The starting design is a 94-residue minibinder with three helices, set against a Bacteroides protein containing an SH3 beta-barrel fold. All the structures and binding outcomes described here come from computation, not from measurement.

Target sequence: MKKQRKISLGKQEEWRNKRAKHIVFEKEYTETCAAWMVKRIEALIDYMQYGHAVIAYYKQDGTFCLVRATLRHYETDFGQPYDADKMYTTLVYQDVELQRWNTFRIENFLEWKPVV

Starting binder sequence: DEEEEEDFEEKKEFVKSYAKRMLKVLEKEFEEFLKKKVKKLKKKKSDEEVEKIIEKSKEQFQKLFEQILDEAKKFLEDKEKDKLKKRFKEIFEQ

Backbone model:
Amino acid sequence: MKKQRKISLGKQEEWRNKRAKHIVFEKEYTETCAAWMVKRIEALIDYMQYGHAVIAYYKQDGTFCLVRATLRHYETDFGQPYDADKMYTTLVYQDVELQRWNTFRIENFLEWKPVV
Amino acid sequence: DEEEEEDFEEKKEFVKSYAKRMLKVLEKEFEEFLKKKVKKLKKKKSDEEVEKIIEKSKEQFQKLFEQILDEAKKFLEDKEKDKLKKRFKEIFEQ
């Protein structure tokens, strides 16, 4: 197995860095704060594969949203597993209340908690 | 509607747990994250540069916390007002 170069270490790290840079560009956060936000977003995506989460974020028009969200039905509805890296500047979720698929831009993410 | 009430209760729990979590748990988790980042930053930057980055990052984290708390409180207050309006309509439109 051939060793990858430092610059191309793992596609996951590559996409993680791209997300952080996007947040820094859009919101003028430090790279450190943006990296924290990406860490939280990755945990949210993982959790939503199997459960519901409450997400706080802003729409592009500045409207505050607090939604109950999941990804549990993504593969059933779209015929393939969710690939967050293809649209790395947005996060897709199914709004549980509305039973509709929706998105938000990652730079507008605030926080989330799991629904237990 | 039971689903609507269940969703509202989960959003109330978000606000309660967020306040508790940010004051004790999330701040601790963010500090631990910062410690790991400090190790990497010191490899390329002076102690003075690293200190400035840490302080700015903490300020931005604090602003996010206050922003989330403010918005979530407003959201819950608006939902309570809507519940009161619905109850008034039901009582006076019978």

The binder's first helix lies against the target's strands, where binder Phe14 meets a patch that includes Val54, Leu66 and Trp112. Nearby, binder Asp7, Glu10 and Lys11 form salt bridges with target Arg68, Lys113 and Glu97, respectively. The second helix brings Glu29, Phe30 and Phe33 around the target's helical Trp36. The long third helix runs from the target's Thr30 loop, held by hydrogen bonds from binder Ser57 and Gln60, back to the strands.

Each variant is compared with the parent, the best design up to that point.

## Variant 1: E71G

E71G ranks higher than the starting design. Glu71, in the binder's third helix, hydrogen-bonds to target Tyr58 and leans against Tyr58 and Phe64. Glycine only grazes Phe64, while binder Gln67 gains contact with target Leu110. Perhaps burying a carboxylate beside these aromatic rings costs more than the hydrogen bond repays. This variant becomes the parent.

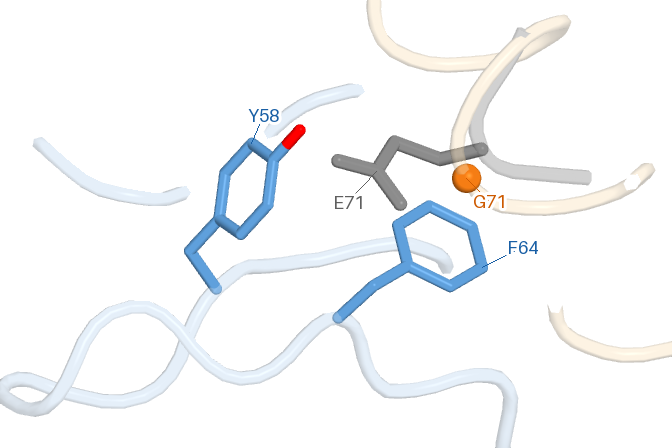
E71G beside target Tyr58 and Phe64, with the old side chain in gray, the new residue in orange and target residues in blue. The close-ups each come from a single predicted structure, whose polar contacts are dashed; the text goes by what most predictions agree on, which may be fewer bonds.

## Variant 2: L64D

With L64D, predicted binding is greatly impaired. Leu64 in the binder's third helix rests against target Tyr29 and Met37. Aspartate instead hydrogen-bonds to target Thr30, and the binder adopts a different pose. A short, charged side chain probably cannot fill this hydrophobic site, so Leu64 stays.

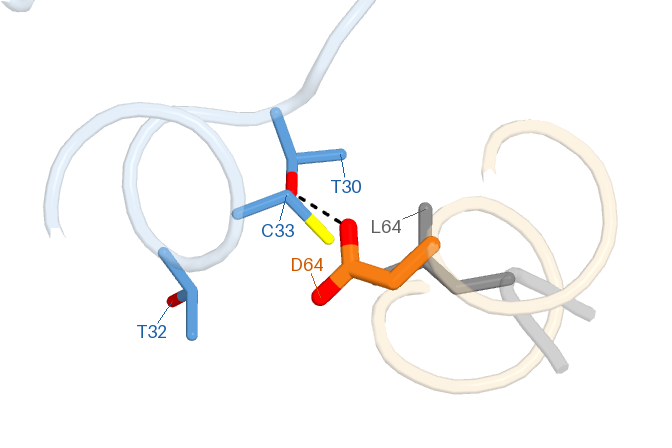
L64D near target Thr30, Thr32 and Cys33, with the old binder laid onto the new pose.

## Variant 3: F30I

F30I ranks far lower than the parent. Phe30 in the binder's second helix touches target Trp36, whereas isoleucine makes no lasting contact. Binder Met22 and Gln67 also lose target Lys113 and Tyr58, respectively. Hydrophobicity alone seems insufficient here, and the ring's reach may be what matters.

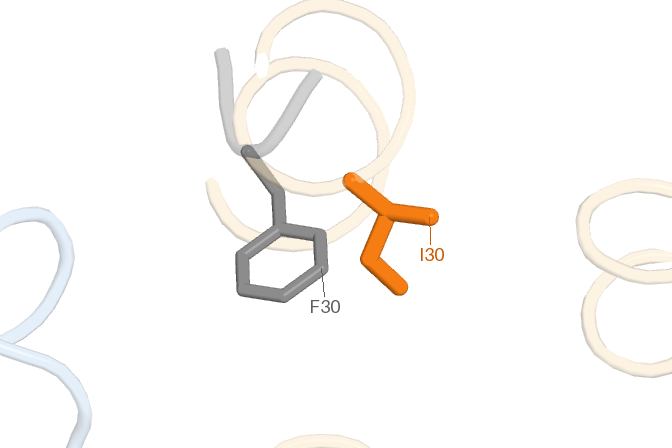
F30I, with the old binder laid onto the new pose and no target residue close enough to draw.

## Variant 4: F33D

F33D underperforms in silico. One turn further along the binder's second helix, Phe33 covers target Thr32, Ala35, Trp36 and Lys39. Aspartate still touches Trp36 and forms a salt bridge with Lys39, but gives up the other two residues. The charge pair apparently does not make up for the lost nonpolar surface, and the parent is retained.

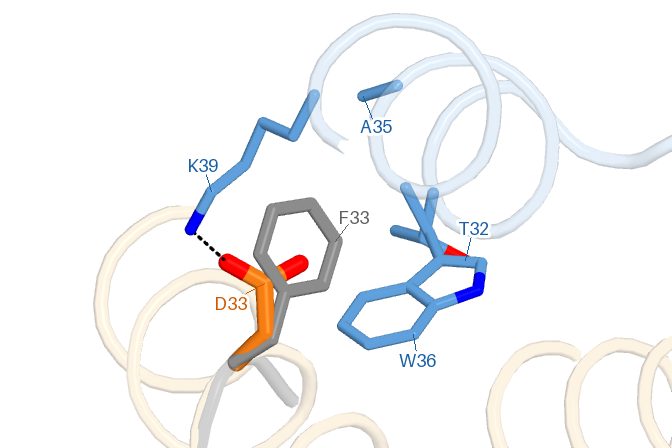
F33D against target Thr32, Ala35, Trp36 and Lys39.

## Variant 5: S57E+Q67K

The pair S57E+Q67K is predicted to impair binding severely. Both positions lie in the binder's third helix. Glu57 keeps serine's hydrogen bond to target Thr30 and adds one to Thr32. Lys67 trades glutamine's packing against target Tyr58 and Leu110 for hydrogen bonds to Tyr29 and Tyr58. Binder Tyr18 gains contacts, but Met22, Leu26 and Lys56 lose some. Extra hydrogen bonds do not ensure a better rank, though neither substitution can be blamed individually.

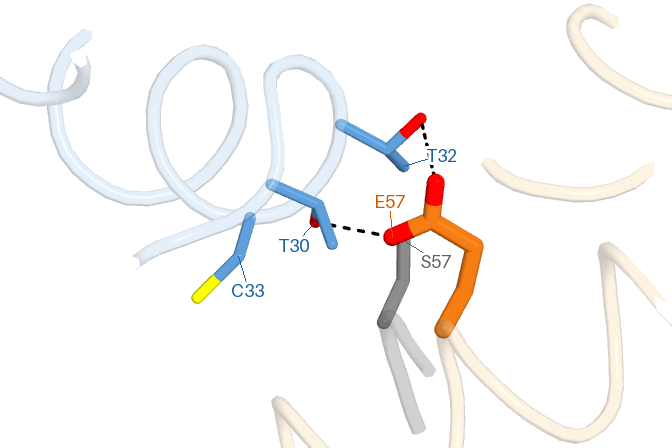
S57E beside target Thr30, Thr32 and Cys33.

## Variant 6: F33Y+F61L+G71W

F33Y+F61L+G71W ranks far below the parent. Binder Phe33 and Phe61 both touch target Trp36 in the parent, and Gly71 sits close to target Phe64. The variant cannot be placed reliably on the target, so its contacts offer no explanation. Crowding by tryptophan at position 71 is one untested possibility.

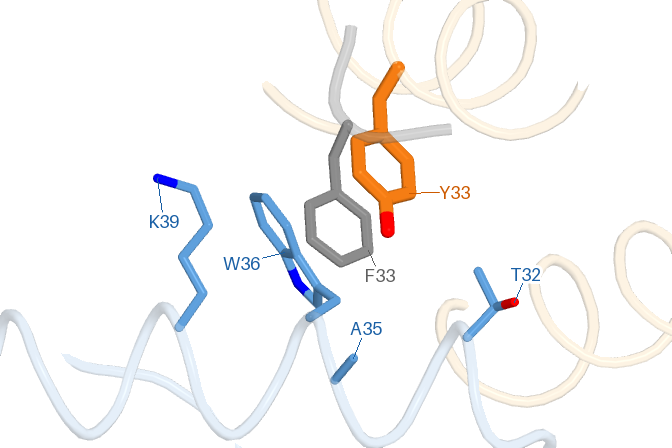
F33Y near target Thr32, Ala35, Trp36 and Lys39, with the variant laid onto the earlier design's pose.

## Variant 7: F33Y+G71F+A72Y

In silico, F33Y+G71F+A72Y underperforms by a wide margin. Binder Tyr33 preserves phenylalanine's contacts, and Phe71 spreads over target Ala56, Phe64, Cys65, Leu66 and Leu110. Tyr72, however, loses alanine's contact with target Phe64 and only brushes Glu111. The pose shifts, pulling binder Leu26 from target Glu111 and binder Glu29 from target Trp36. The adjacent new rings may win local contacts at the expense of the overall fit.

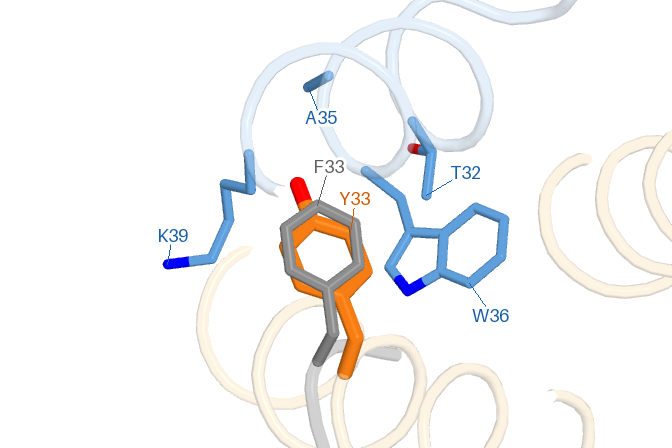
F33Y against target Thr32, Ala35, Trp36 and Lys39.

## Variant 8: K37L

K37L is predicted to impair binding sharply. Lys37 in the binder's second helix lies against target Thr32, which leucine fails to hold. The pose moves, with binder Phe30 losing target Trp36 and binder Phe33 losing target Ala35. Lysine's long, flexible chain may suit this edge of the interface, since it can pack while keeping its charge in water.

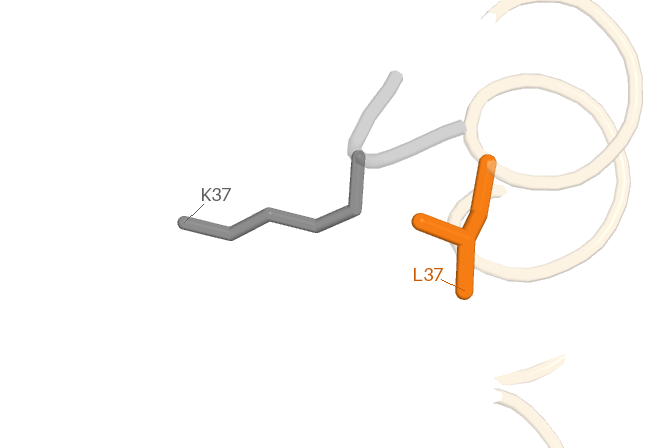
K37L, with the old binder laid onto the new pose and no target residue near enough to show.

## Variant 9: L26M+S57G

L26M+S57G ranks lower than the parent. In the binder's second helix, Met26 keeps leucine's contacts with target Trp36 and Glu111 but loses Arg40. Gly57 has no hydroxyl to bond with target Thr30. The pose shifts, and binder Tyr18 and Met22 gain contacts on the strands while Lys56 and Gln60 lose some at the target's loop. A looser hold on that loop is a plausible cause, although the substitutions are not separated.

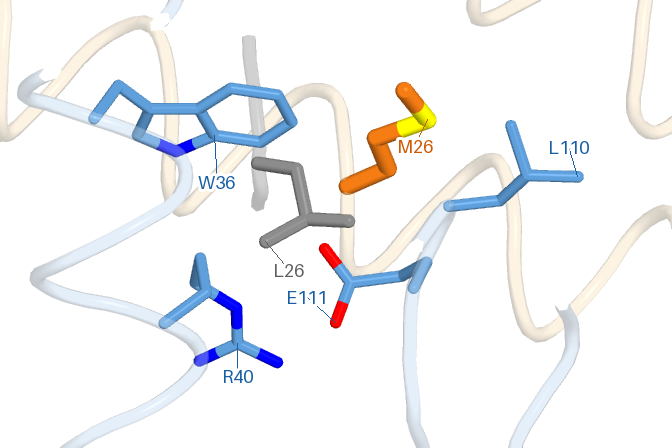
L26M among target Trp36, Arg40, Leu110 and Glu111.

## Variant 10: M22E+L41W+G71A

A large drop in rank follows M22E+L41W+G71A. In the binder's second helix, Glu22 loses methionine's contact with target Lys113, despite the complementary charge. Trp41 reaches target Thr32 more fully than leucine does, but binder Lys37 loses that same partner. Ala71 settles against target Phe64, while the contact between binder Gln67 and target Leu110 disappears. Any of these changes could contribute, and the parent remains the E71G design.

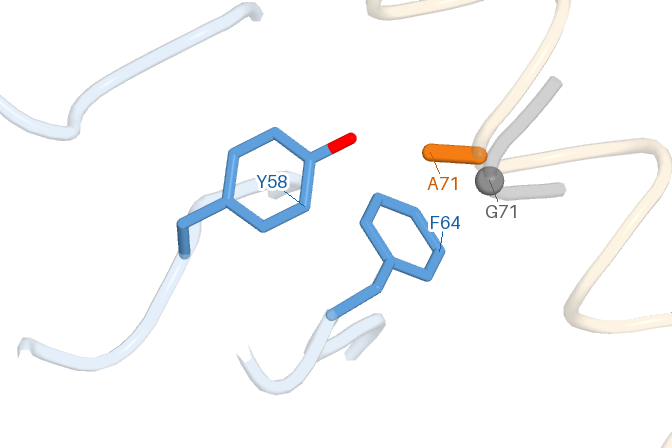
G71A beside target Tyr58 and Phe64.

## Variant 11: K56H

K56H underperforms heavily in silico. Lysine and histidine at this position in the binder's third helix both touch target Thr30, and the only contact lost is the distant one between binder Met22 and target Lys113. The contacts do not account for so large a drop.

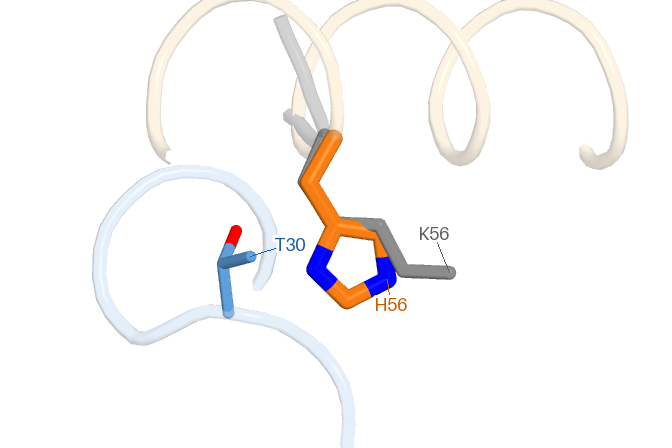
K56H next to target Thr30.

## Variant 12: K11Q+E29V

K11Q+E29V ranks much lower, and the modelled complex is too uncertain to show new contacts. In the parent, binder Lys11 hydrogen-bonds to the backbone of target Leu66 and pairs with Glu97, while binder Glu29 lies against target Trp36. Glutamine cannot form that salt bridge, and valine is shorter and less suited to a helix than glutamate. Either could matter.

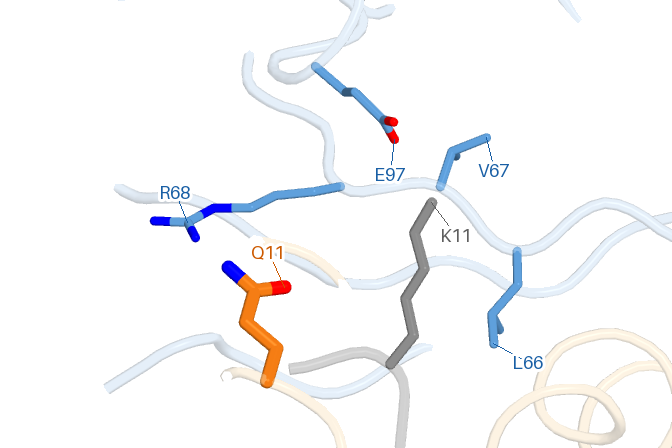
K11Q near target Leu66, Val67, Arg68 and Glu97, with the variant laid onto the earlier design's pose.

## Variant 13: S57T+F61V+L84V

S57T+F61V+L84V outperforms the parent in silico. All three positions are in the binder's third helix. Thr57 retains the hydrogen bond to target Thr30 and the contact with Thr32, and also reaches Cys33, plausibly through its added methyl group. Val61 still touches target Trp36 with a smaller side chain, and position 84 stays off the interface.

Binder Gln60 loses its hydrogen bond to the backbone of target Glu28. The contact between binder Met22 and target Lys113 also goes, so its loss alone is unlikely to explain earlier drops. The three substitutions share the credit and are carried forward.

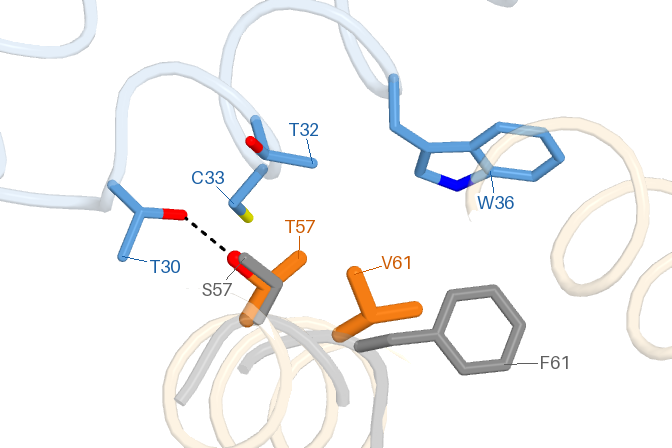
S57T and F61V beside target Thr30, Thr32, Cys33 and Trp36.

## Variant 14: I53Q+A72P

Against the new parent, I53Q+A72P ranks far lower. Binder Gln53 loses isoleucine's light touch on target Thr30 and Thr32. Pro72 meets target Tyr58 in place of Phe64, and binder Val61 loses target Trp36. Proline lacks the backbone hydrogen that a helix needs, so distortion of the binder's third helix is a reasonable suspicion.

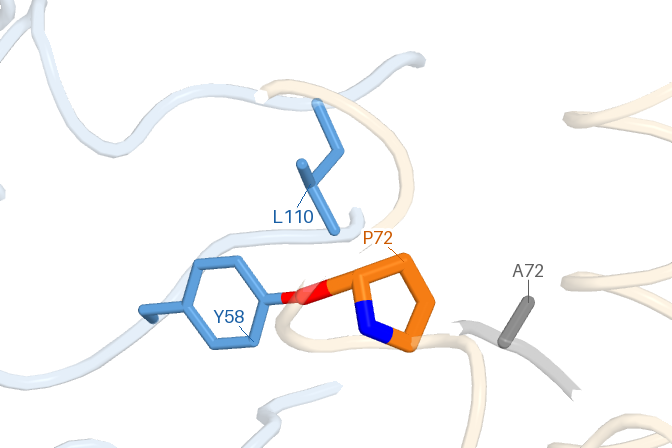
A72P near target Tyr58 and Leu110, with the old binder laid onto the new pose.

## Variant 15: D7F+T57G+L64M

D7F+T57G+L64M is predicted to impair binding greatly. Binder Phe7 removes a like-charge encounter with target Glu97 and lies against Arg68, Val96 and Glu97, which looks favorable in itself. But Gly57 gives up the hydrogen bond to target Thr30, and Met64 keeps target Met37 and Leu110 while losing Tyr29. Binder Lys37 also leaves target Thr32. The losses cluster around the target's loop and may outweigh any gain at position 7.

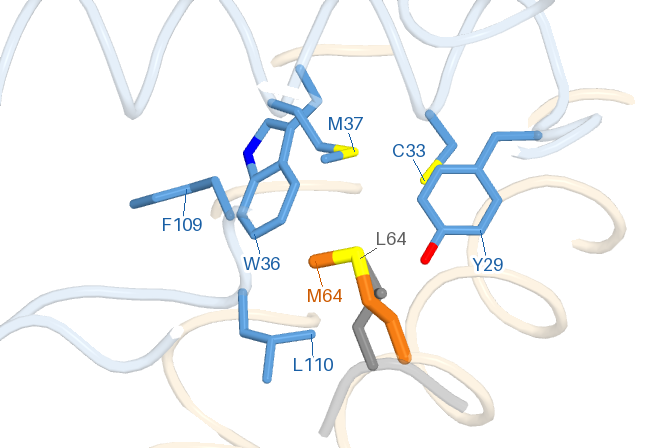
L64M among target Tyr29, Cys33, Trp36, Met37, Phe109 and Leu110.

## Variant 16: I68T+A72L

I68T+A72L is predicted to improve binding. In the binder's third helix, Ile68 contacts target Ala56, Leu110 and Glu111, whereas threonine only skims the surface. One turn on, Leu72 keeps alanine's contact with target Phe64 and extends to Leu66. Binder Tyr18 and Gln67 lose target Glu111 and Leu110, respectively.

Leucine favors helices and may fit this nonpolar patch better than tyrosine or proline, perhaps helped by a smaller neighbor at position 68. Neither substitution is tested alone, and both enter the parent.

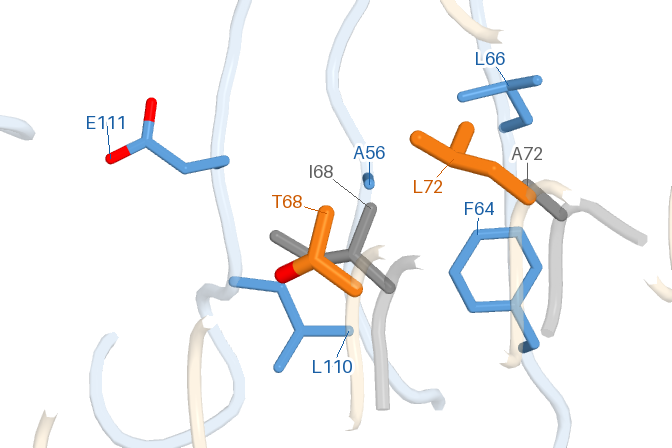
I68T and A72L against target Ala56, Phe64, Leu66, Leu110 and Glu111.

## Variant 17: F30Q+F33L

F30Q+F33L ranks well below the parent, a large loss. Binder Gln30 does not hold target Trp36, and Leu33 keeps Trp36 but loses Ala35 and Lys39. Binder Glu29 also slips off Trp36, although Tyr18 regains target Glu111. Together with the single substitutions at positions 30 and 33, this suggests that the target's helix is best covered by broad aromatic rings.

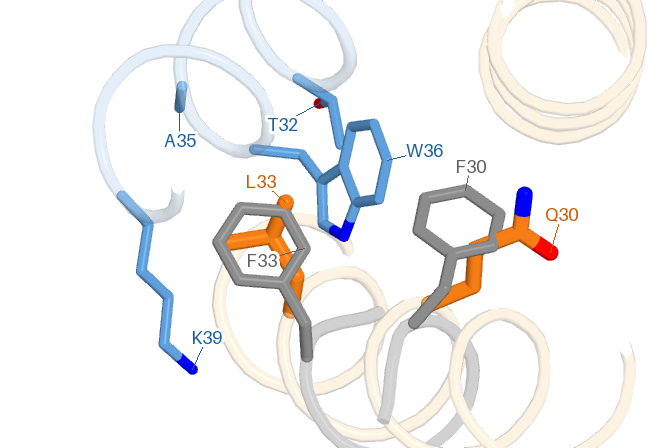
F33L and F30Q near target Thr32, Ala35, Trp36 and Lys39.

## What the predictions favor

The best design is variant 16, carrying S57T+F61V+I68T+E71G+A72L+L84V. It ranks far higher than the starting design, and its interface is predicted with confidence.

Final binder sequence: DEEEEEDFEEKKEFVKSYAKRMLKVLEKEFEEFLKKKVKKLKKKKSDEEVEKIIEKTKEQVQKLFEQTLDGLKKFLEDKEKDKVKKRFKEIFEQ

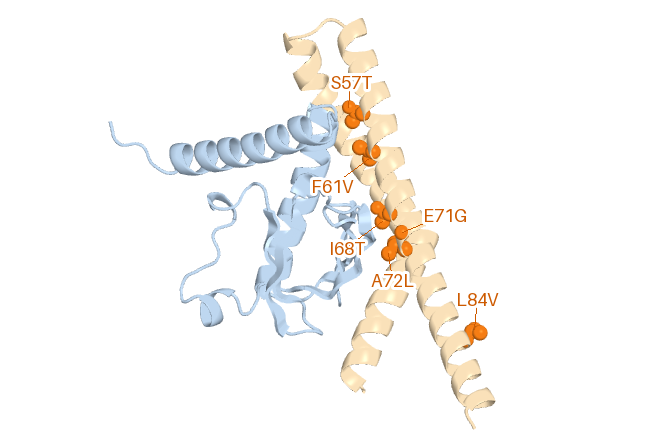
The final complex, with the target in pale blue, the binder in pale orange and side chains that differ from the start as orange spheres.

Around target Trp36, the predictions favor phenylalanine at binder positions 30 and 33, with valine sufficient at 61 in the combination tested. At the target's Thr30 loop, they favor a small hydroxyl-bearing residue at binder position 57, leucine at 64 against target Tyr29 and Met37, and the original lysines at 37 and 56. Binder Gln60 adds hydrogen bonds here, though it is never varied.

On the target's strands, the preferred arrangement is glycine at binder position 71, with threonine at 68 and leucine at 72 reaching target Phe64 and Leu66. Binder Phe14, also never varied, supplies a broad hydrophobic contact, and Lys11 offers a positive charge to target Glu97.

The predictions argue against aspartate at the binder's nonpolar positions 33 and 64, and against losing the ring at 30. Glycine at 57, proline at 72 and aromatic side chains at 71 or 72 appear only in lower-ranking combinations, so the evidence against them is less direct. An added hydrogen bond or salt bridge does not appear worth the loss of well-fitted packing.